Designing a nanobody against a Stomatobaculum transposon-transfer assisting protein

A tyrosine hangs from the very tip of the target's chain, offering a binder both a flat aromatic face and a hydroxyl group. Nearby, helices and loops mix greasy side chains with acidic ones. The target is a transposon-transfer assisting protein from Stomatobaculum, or possibly one domain of it.

The target sequence: MAFSIEERTLIELYSDLESPSLEKVMQNTERNLPAIEDSELVEQLTSLLHKLSALTDADFRKIDFTDIIGY

The starting nanobody: QVKLEESGGGSVQTGGSLRLTCAASGRTSSISRMGWFRQAPGKEREFVSGIKLIIGSTGYADSVKGRFTISRDNAKNTVDLQMNSLKPEDTAIYYCAALVLSTKSKKLNPTNYWGQGTQVTVSS

In silico complex, binder last:
């Protein structure tokens, strides 16, 4: 499953700094969604959660963040 | 635009402590993560510690775990690095970094900002 730079940026935002996992990214996203007032961002995160729910852990580990993180 | 200013650097003896502060100004509401990096002479810049502001997750390089603590104060837009049990190998220029998301034009455009650095020197 392919993710855009925008989607991978959102995944990175909601990933723990140490030992990120698919389950935790989804939990972090869900927990923070009610506090977001930007309706476009809410739509993006909701769509992202749907795509994430279709992944396996192995698929999640293949996502590359190198071009997003400057360090 | 985001500006980052480090403070709190200086010289201490082995076993001493320092507290670094990174103050963010400008369009700080879009900052998604902040952290500290360091660069010793003749070495590449290395990650020290970070905090993800939305979810509160923290992280540390193995070399500083148990000795350094990162914390934030959203009211002051600051992130602190408390450095305890300092060793000569901690001597470096310490840089604050921030990752900013831009939603301008309905696109997320991640941008990294860096401070100017603050010197930390630990003598034996």

Nothing here is measured: the structures are computed, and each change in binding reflects how a model rates the predicted interface. Residues are numbered sequentially along each chain, without an antibody scheme. Every candidate makes replacements in the nanobody and is compared with the baseline, the best design so far.

1. Does Ser57Val/Pro110Val leave the predicted affinity intact? No, it drops. In CDR2, Ser57 hydrogen bonds to the target's Asp16 and Leu17 backbone, whereas valine can only lean on Leu17. In CDR3, position 110 leaves target Ile68 for Glu6 and Thr9, and the whole pose shifts. Losing the serine hydroxyl is a plausible cost, though either replacement could be responsible.

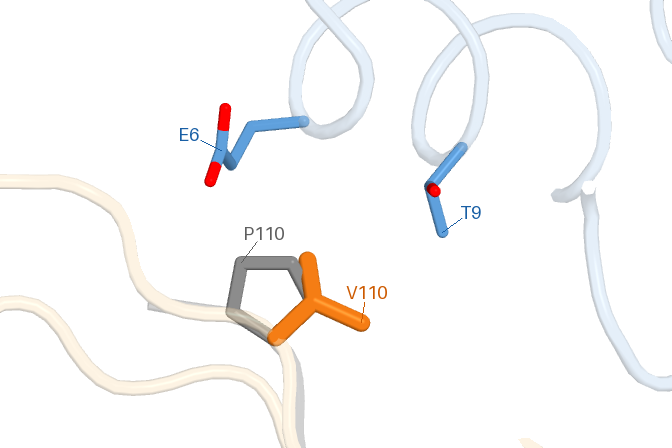
Pro110Val near target Glu6 and Thr9, with the old binder laid onto the new pose; in close-ups the old side chain is gray, the new one orange and the target blue. Here and below, any dashes link polar atoms that lie close in one sampled model; the text goes by what most predictions agree on, which may be fewer bonds.

2. Is Ile54Asn/Thr58Pro expected to favour binding or disfavour it? It disfavours it. Ile54 in CDR2 nestles against the target's Leu13 and Tyr14, and asparagine trades that for a hydrogen bond to the Leu13 backbone. Position 58 stays peripheral. The greasy patch probably prefers a greasy partner, although proline may also strain the binder's backbone.

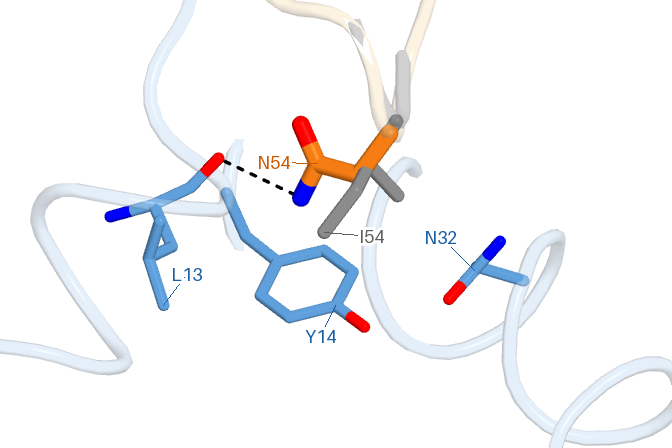
Ile54Asn beside target Leu13, Tyr14 and Asn32.

3. With Lys52Arg/Ile54Phe, does the modelled binder become less sticky? Yes, far less. Lys52 in CDR2 normally makes a salt bridge with the target's Glu12 and hydrogen bonds to the backbone of Glu12 and Ser15. Both new side chains are bulkier and may not fit, but the model cannot place this candidate reliably, so that remains a guess.

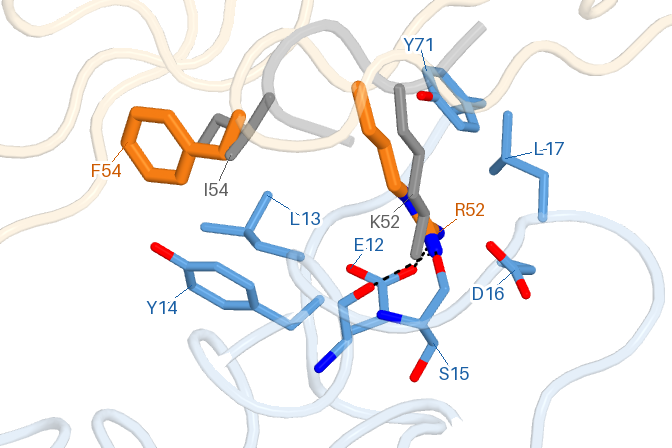
Lys52Arg/Ile54Phe with the target stretch from Glu12 to Leu17, and Tyr71.

4. Does the computed affinity survive Gly59Lys? No, it falls. Gly59 in CDR2 only grazes the target's Leu17 and Glu18. Lysine rests against Leu17, but the binder's Lys65 loses its salt bridge to Glu18, and contacts with target Tyr71 and Ile68 also slip. A side chain here may disturb more than it adds.

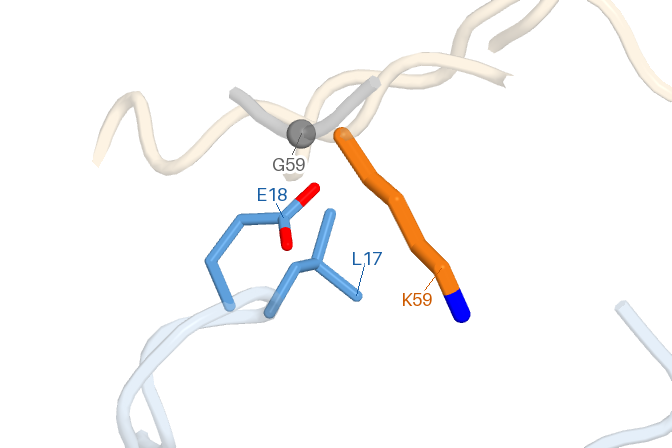
Gly59Lys next to target Leu17 and Glu18.

5. Does Leu108Tyr help or hinder predicted binding? Neither, it seems. This CDR3 residue gives up the target's Glu6 and Leu10 for Ile5, while the binder's Lys104 gains a salt bridge to target Asp38. Gains and losses may cancel, and the baseline keeps its leucine.

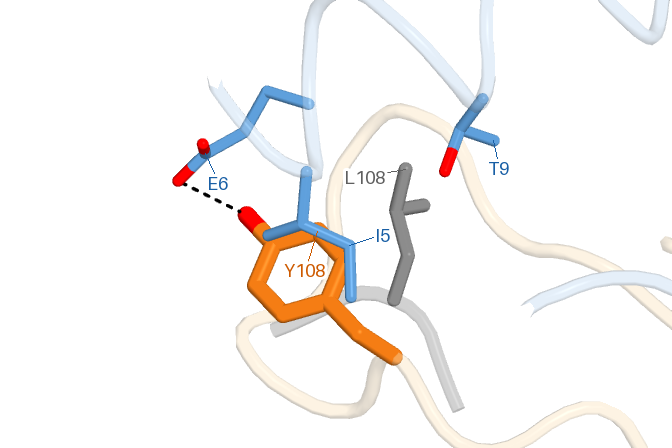
Leu108Tyr near target Ile5, Glu6 and Thr9, with the old binder laid onto the new pose.

6. Is the nanobody predicted to grip less well with Arg33Ala/Leu108Ile? Yes, its grip weakens. Arg33 in CDR1 pairs with the target's Glu12 and both touches and hydrogen bonds to Tyr71, none of which alanine does. Ile108 retains leucine's contacts and adds target Gln44, so the missing arginine is the likelier cause.

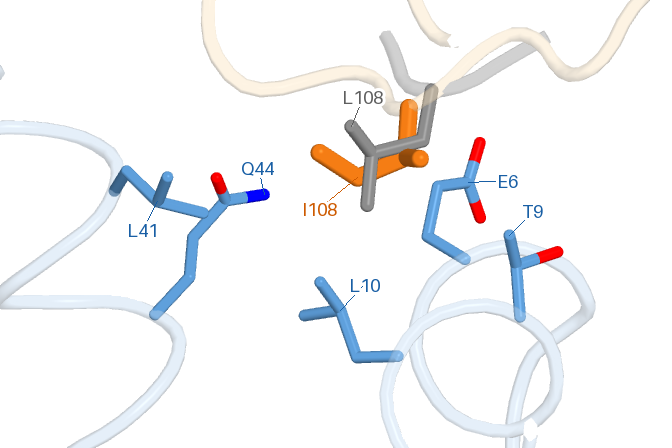
Leu108Ile among target Glu6, Thr9, Leu10, Leu41 and Gln44.

7. Does Leu99Gln/Pro110Leu preserve the modelled affinity? Affinity actually increases. Within CDR3, position 99 remains at the fringe, while position 110 moves from the target's Ile68 to Thr9. The binder's Thr103 gains a hydrogen bond to target Asp38, though Arg33 loses its bond to Tyr71. The loop may sit better along the helix, but the credit cannot be divided. Both replacements enter the baseline.

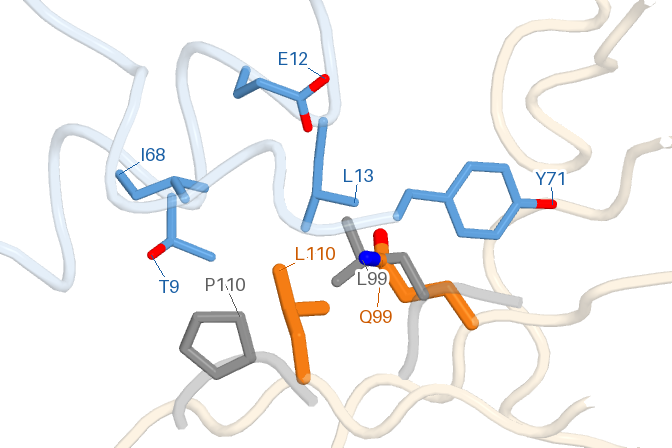
Pro110Leu/Leu99Gln with target Thr9, Glu12, Leu13, Ile68 and Tyr71.

8. Does Ile54Ala/Leu101Ile work for or against binding in the model? Against it. Ala54 touches the target's Tyr14 and Asn32 but lets go of Leu13, and Ile101 in CDR3 also draws back from Leu13. The binder's Ser57 and Tyr60 lose hydrogen bonds to the target loop. Other residues move onto Leu13, apparently without making up for these losses.

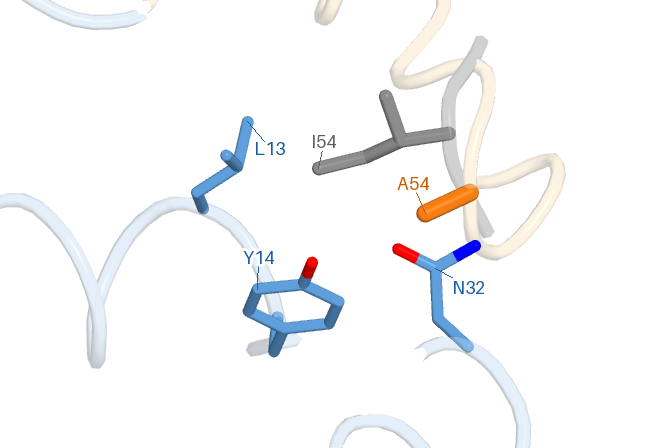
Ile54Ala beside target Leu13, Tyr14 and Asn32.

9. With Thr58Phe/Gly59His, is the binder expected to be less sticky? Yes, less sticky. The original residues skim the target's Leu17 and Glu18, yet neither new ring finds a lasting partner. The binder's Ser57 and Tyr60 lose their hydrogen bonds to those same residues, suggesting that bulk here unsettles CDR2 and its neighbours.

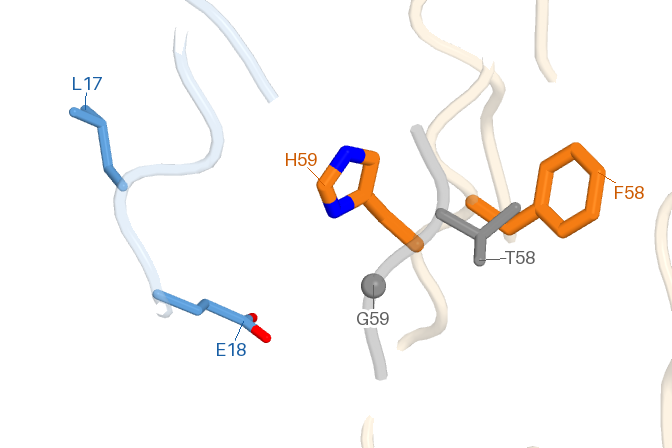
Gly59His/Thr58Phe near target Leu17 and Glu18.

10. Does Asn112Leu leave the predicted affinity intact? No, it drops sharply. In this baseline, Asn112 in CDR3 hydrogen bonds to the target's Gly70 backbone and lies against Tyr71. Leucine holds neither, and the Ser57 and Tyr60 bonds to the target loop disappear as well. This baseline seems to rely on that hold on the target's tail.

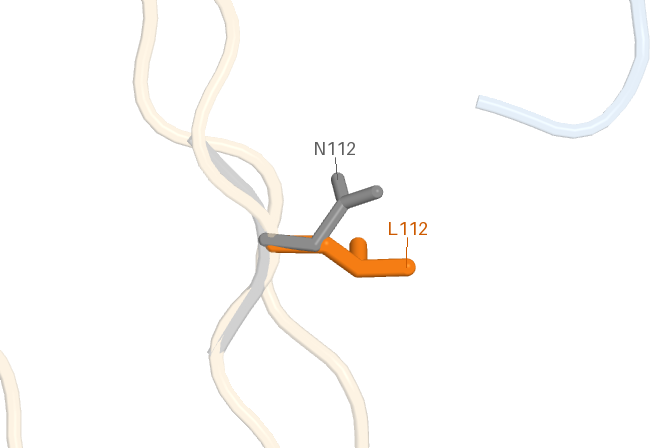
Asn112Leu, with the old binder laid onto the new pose and no target residue close enough to draw.

11. Is Leu101Phe computed to favour binding or disfavour it? It favours it. Leucine at this CDR3 position reaches only the target's Leu13, while phenylalanine spans Leu10, Leu13 and Leu41. The broad ring probably covers this hydrophobic helical surface more fully. As the sole replacement it earns the credit, and it joins the baseline.

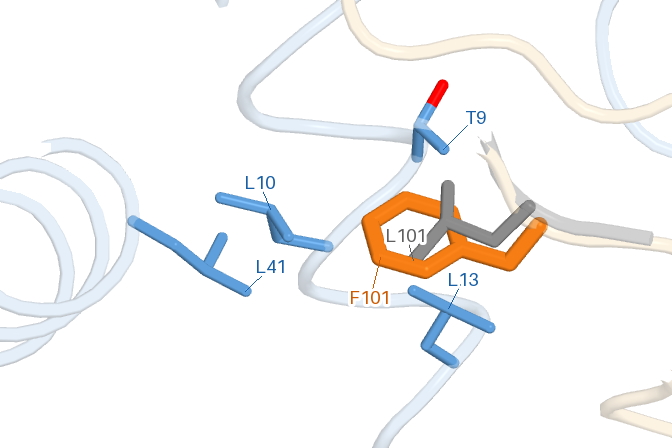
Leu101Phe among target Thr9, Leu10, Leu13 and Leu41.

12. Does Ile55Val make the modelled nanobody less sticky? Yes, much less. Valine, just one carbon smaller, meets the same target residues from CDR2, Tyr14 and Asn28. Farther away, the binder's Asn112 loses target Tyr71 while Phe47 picks it up. These contacts do not explain so large a fall.

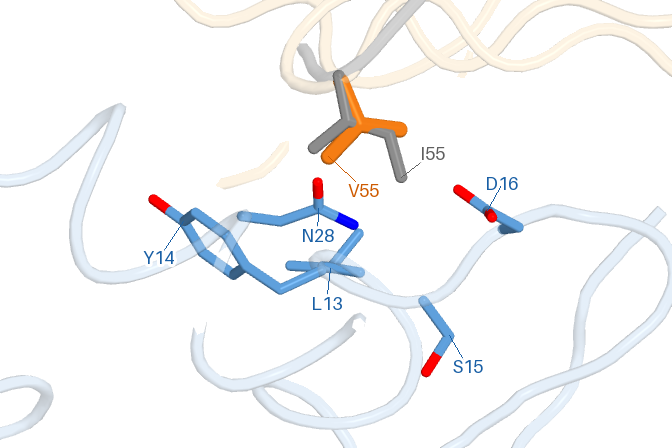
Ile55Val with target Leu13, Tyr14, Ser15, Asp16 and Asn28.

13. Does the expected affinity hold up under Thr103Lys/Ser105Gly? It does better than that, and rises. Thr103 in CDR3 offers a hydrogen bond to the target's Asp38, whereas lysine forms salt bridges with Asp38 and Glu40 and lies along Leu41, which Phe101 releases. Gly105 hardly meets the target, but neighbouring Lys106 gains a backbone hydrogen bond to target Gln44. Charge pairing is the natural explanation, though glycine's flexibility may contribute. Both replacements are carried forward.

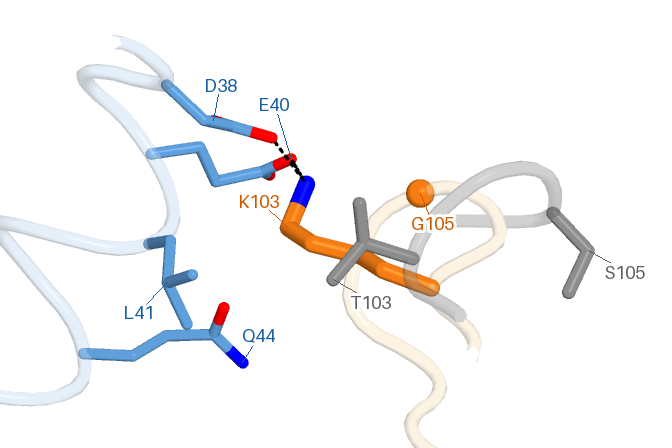
Thr103Lys/Ser105Gly facing target Asp38, Glu40, Leu41 and Gln44.

14. Does Lys107Arg/Asn112Leu strengthen or weaken predicted binding? Neither, apparently. Either basic residue at 107 merely brushes the target's Glu6. In the current baseline Asn112 no longer bonds to the target's tail, and leucine settles against Tyr71. Having less to lose may be why leucine is tolerated here, unlike in candidate 10. The baseline stands.

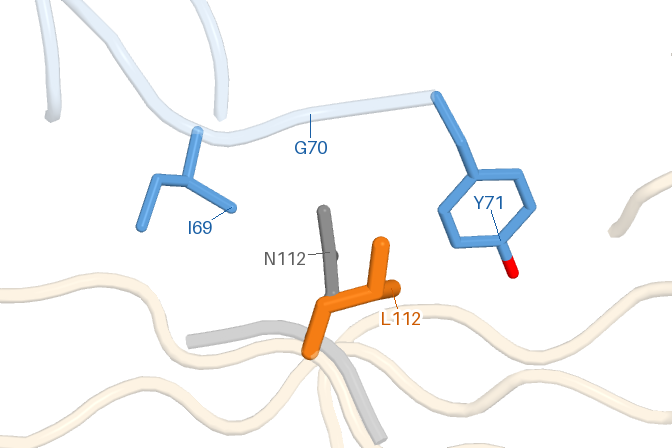
Asn112Leu beside target Ile69, Gly70 and Tyr71.

15. With Lys106Arg/Asn112Leu, does the binder lose stickiness in the model? No, it is about equally sticky. Arg106 in CDR3 keeps the backbone bond to the target's Gln44 and adds salt bridges to Glu40 and Glu43, while Leu112 again meets Tyr71. Exposed ion pairs compete with water and may add little. Neither replacement is kept.

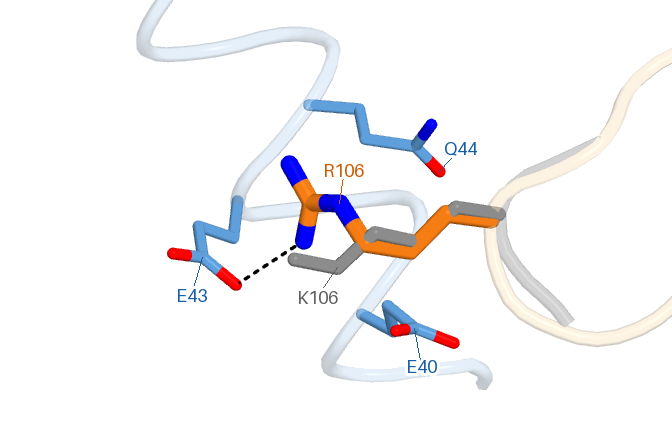
Lys106Arg facing target Glu40, Glu43 and Gln44.

16. Does Thr58Leu/Gly59Leu leave the computed affinity intact? No, it declines. Leu58 stays marginal, and Leu59 presses against the target's Leu17 and Glu18, where glycine makes only glancing contact. Meanwhile the binder's Ser57 and Tyr60 lose hydrogen bonds to target Asp16 and Glu18. Once more, enlargement here seems to cost the neighbours their polar contacts.

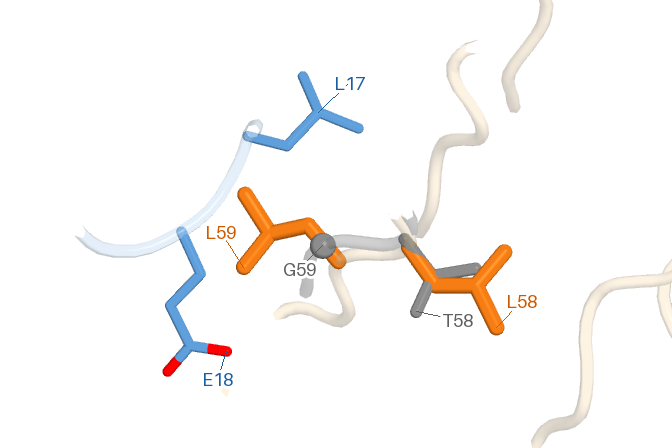
Gly59Leu/Thr58Leu next to target Leu17 and Glu18.

The best design is candidate 13, carrying Leu99Gln/Leu101Phe/Thr103Lys/Ser105Gly/Pro110Leu, all in CDR3. It is predicted to bind far better than the starting nanobody, and its modelled interface is confident.

Its sequence: QVKLEESGGGSVQTGGSLRLTCAASGRTSSISRMGWFRQAPGKEREFVSGIKLIIGSTGYADSVKGRFTISRDNAKNTVDLQMNSLKPEDTAIYYCAAQVFSKKGKKLNLTNYWGQGTQVTVSS

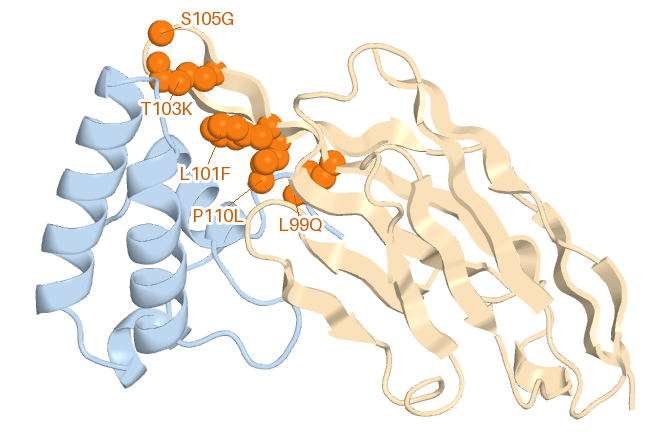
The final complex, with the target pale blue, the binder pale orange and side chains that differ from the start as orange spheres.

What does this target want? The predictions favour positive charge opposite its acids: binder Arg33 and Lys52 at Glu12, Lys65 at Glu18, and Lys103 at Asp38 and Glu40. They favour hydrophobic cover for its helices, with binder Ile54 and Ile55 around Tyr14, Phe101 over Leu10 and Leu13, and Leu108 and Leu110 near Thr9. The target loop from Asp16 to Glu18 takes hydrogen bonds from the binder's Ser57 and Tyr60 backbone, while the terminal Tyr71 rests against Arg33 and Phe37.

The predictions argue against trimming the binder's Ile55 or enlarging Gly59. Candidates that alter Arg33, Lys52, Ile54, Ser57 or Thr58 also fare worse, though always with a second replacement. Above all, they favour leaving CDR2 as it is and seeking gains in CDR3, with care around Asn112 whenever it holds the target's tail.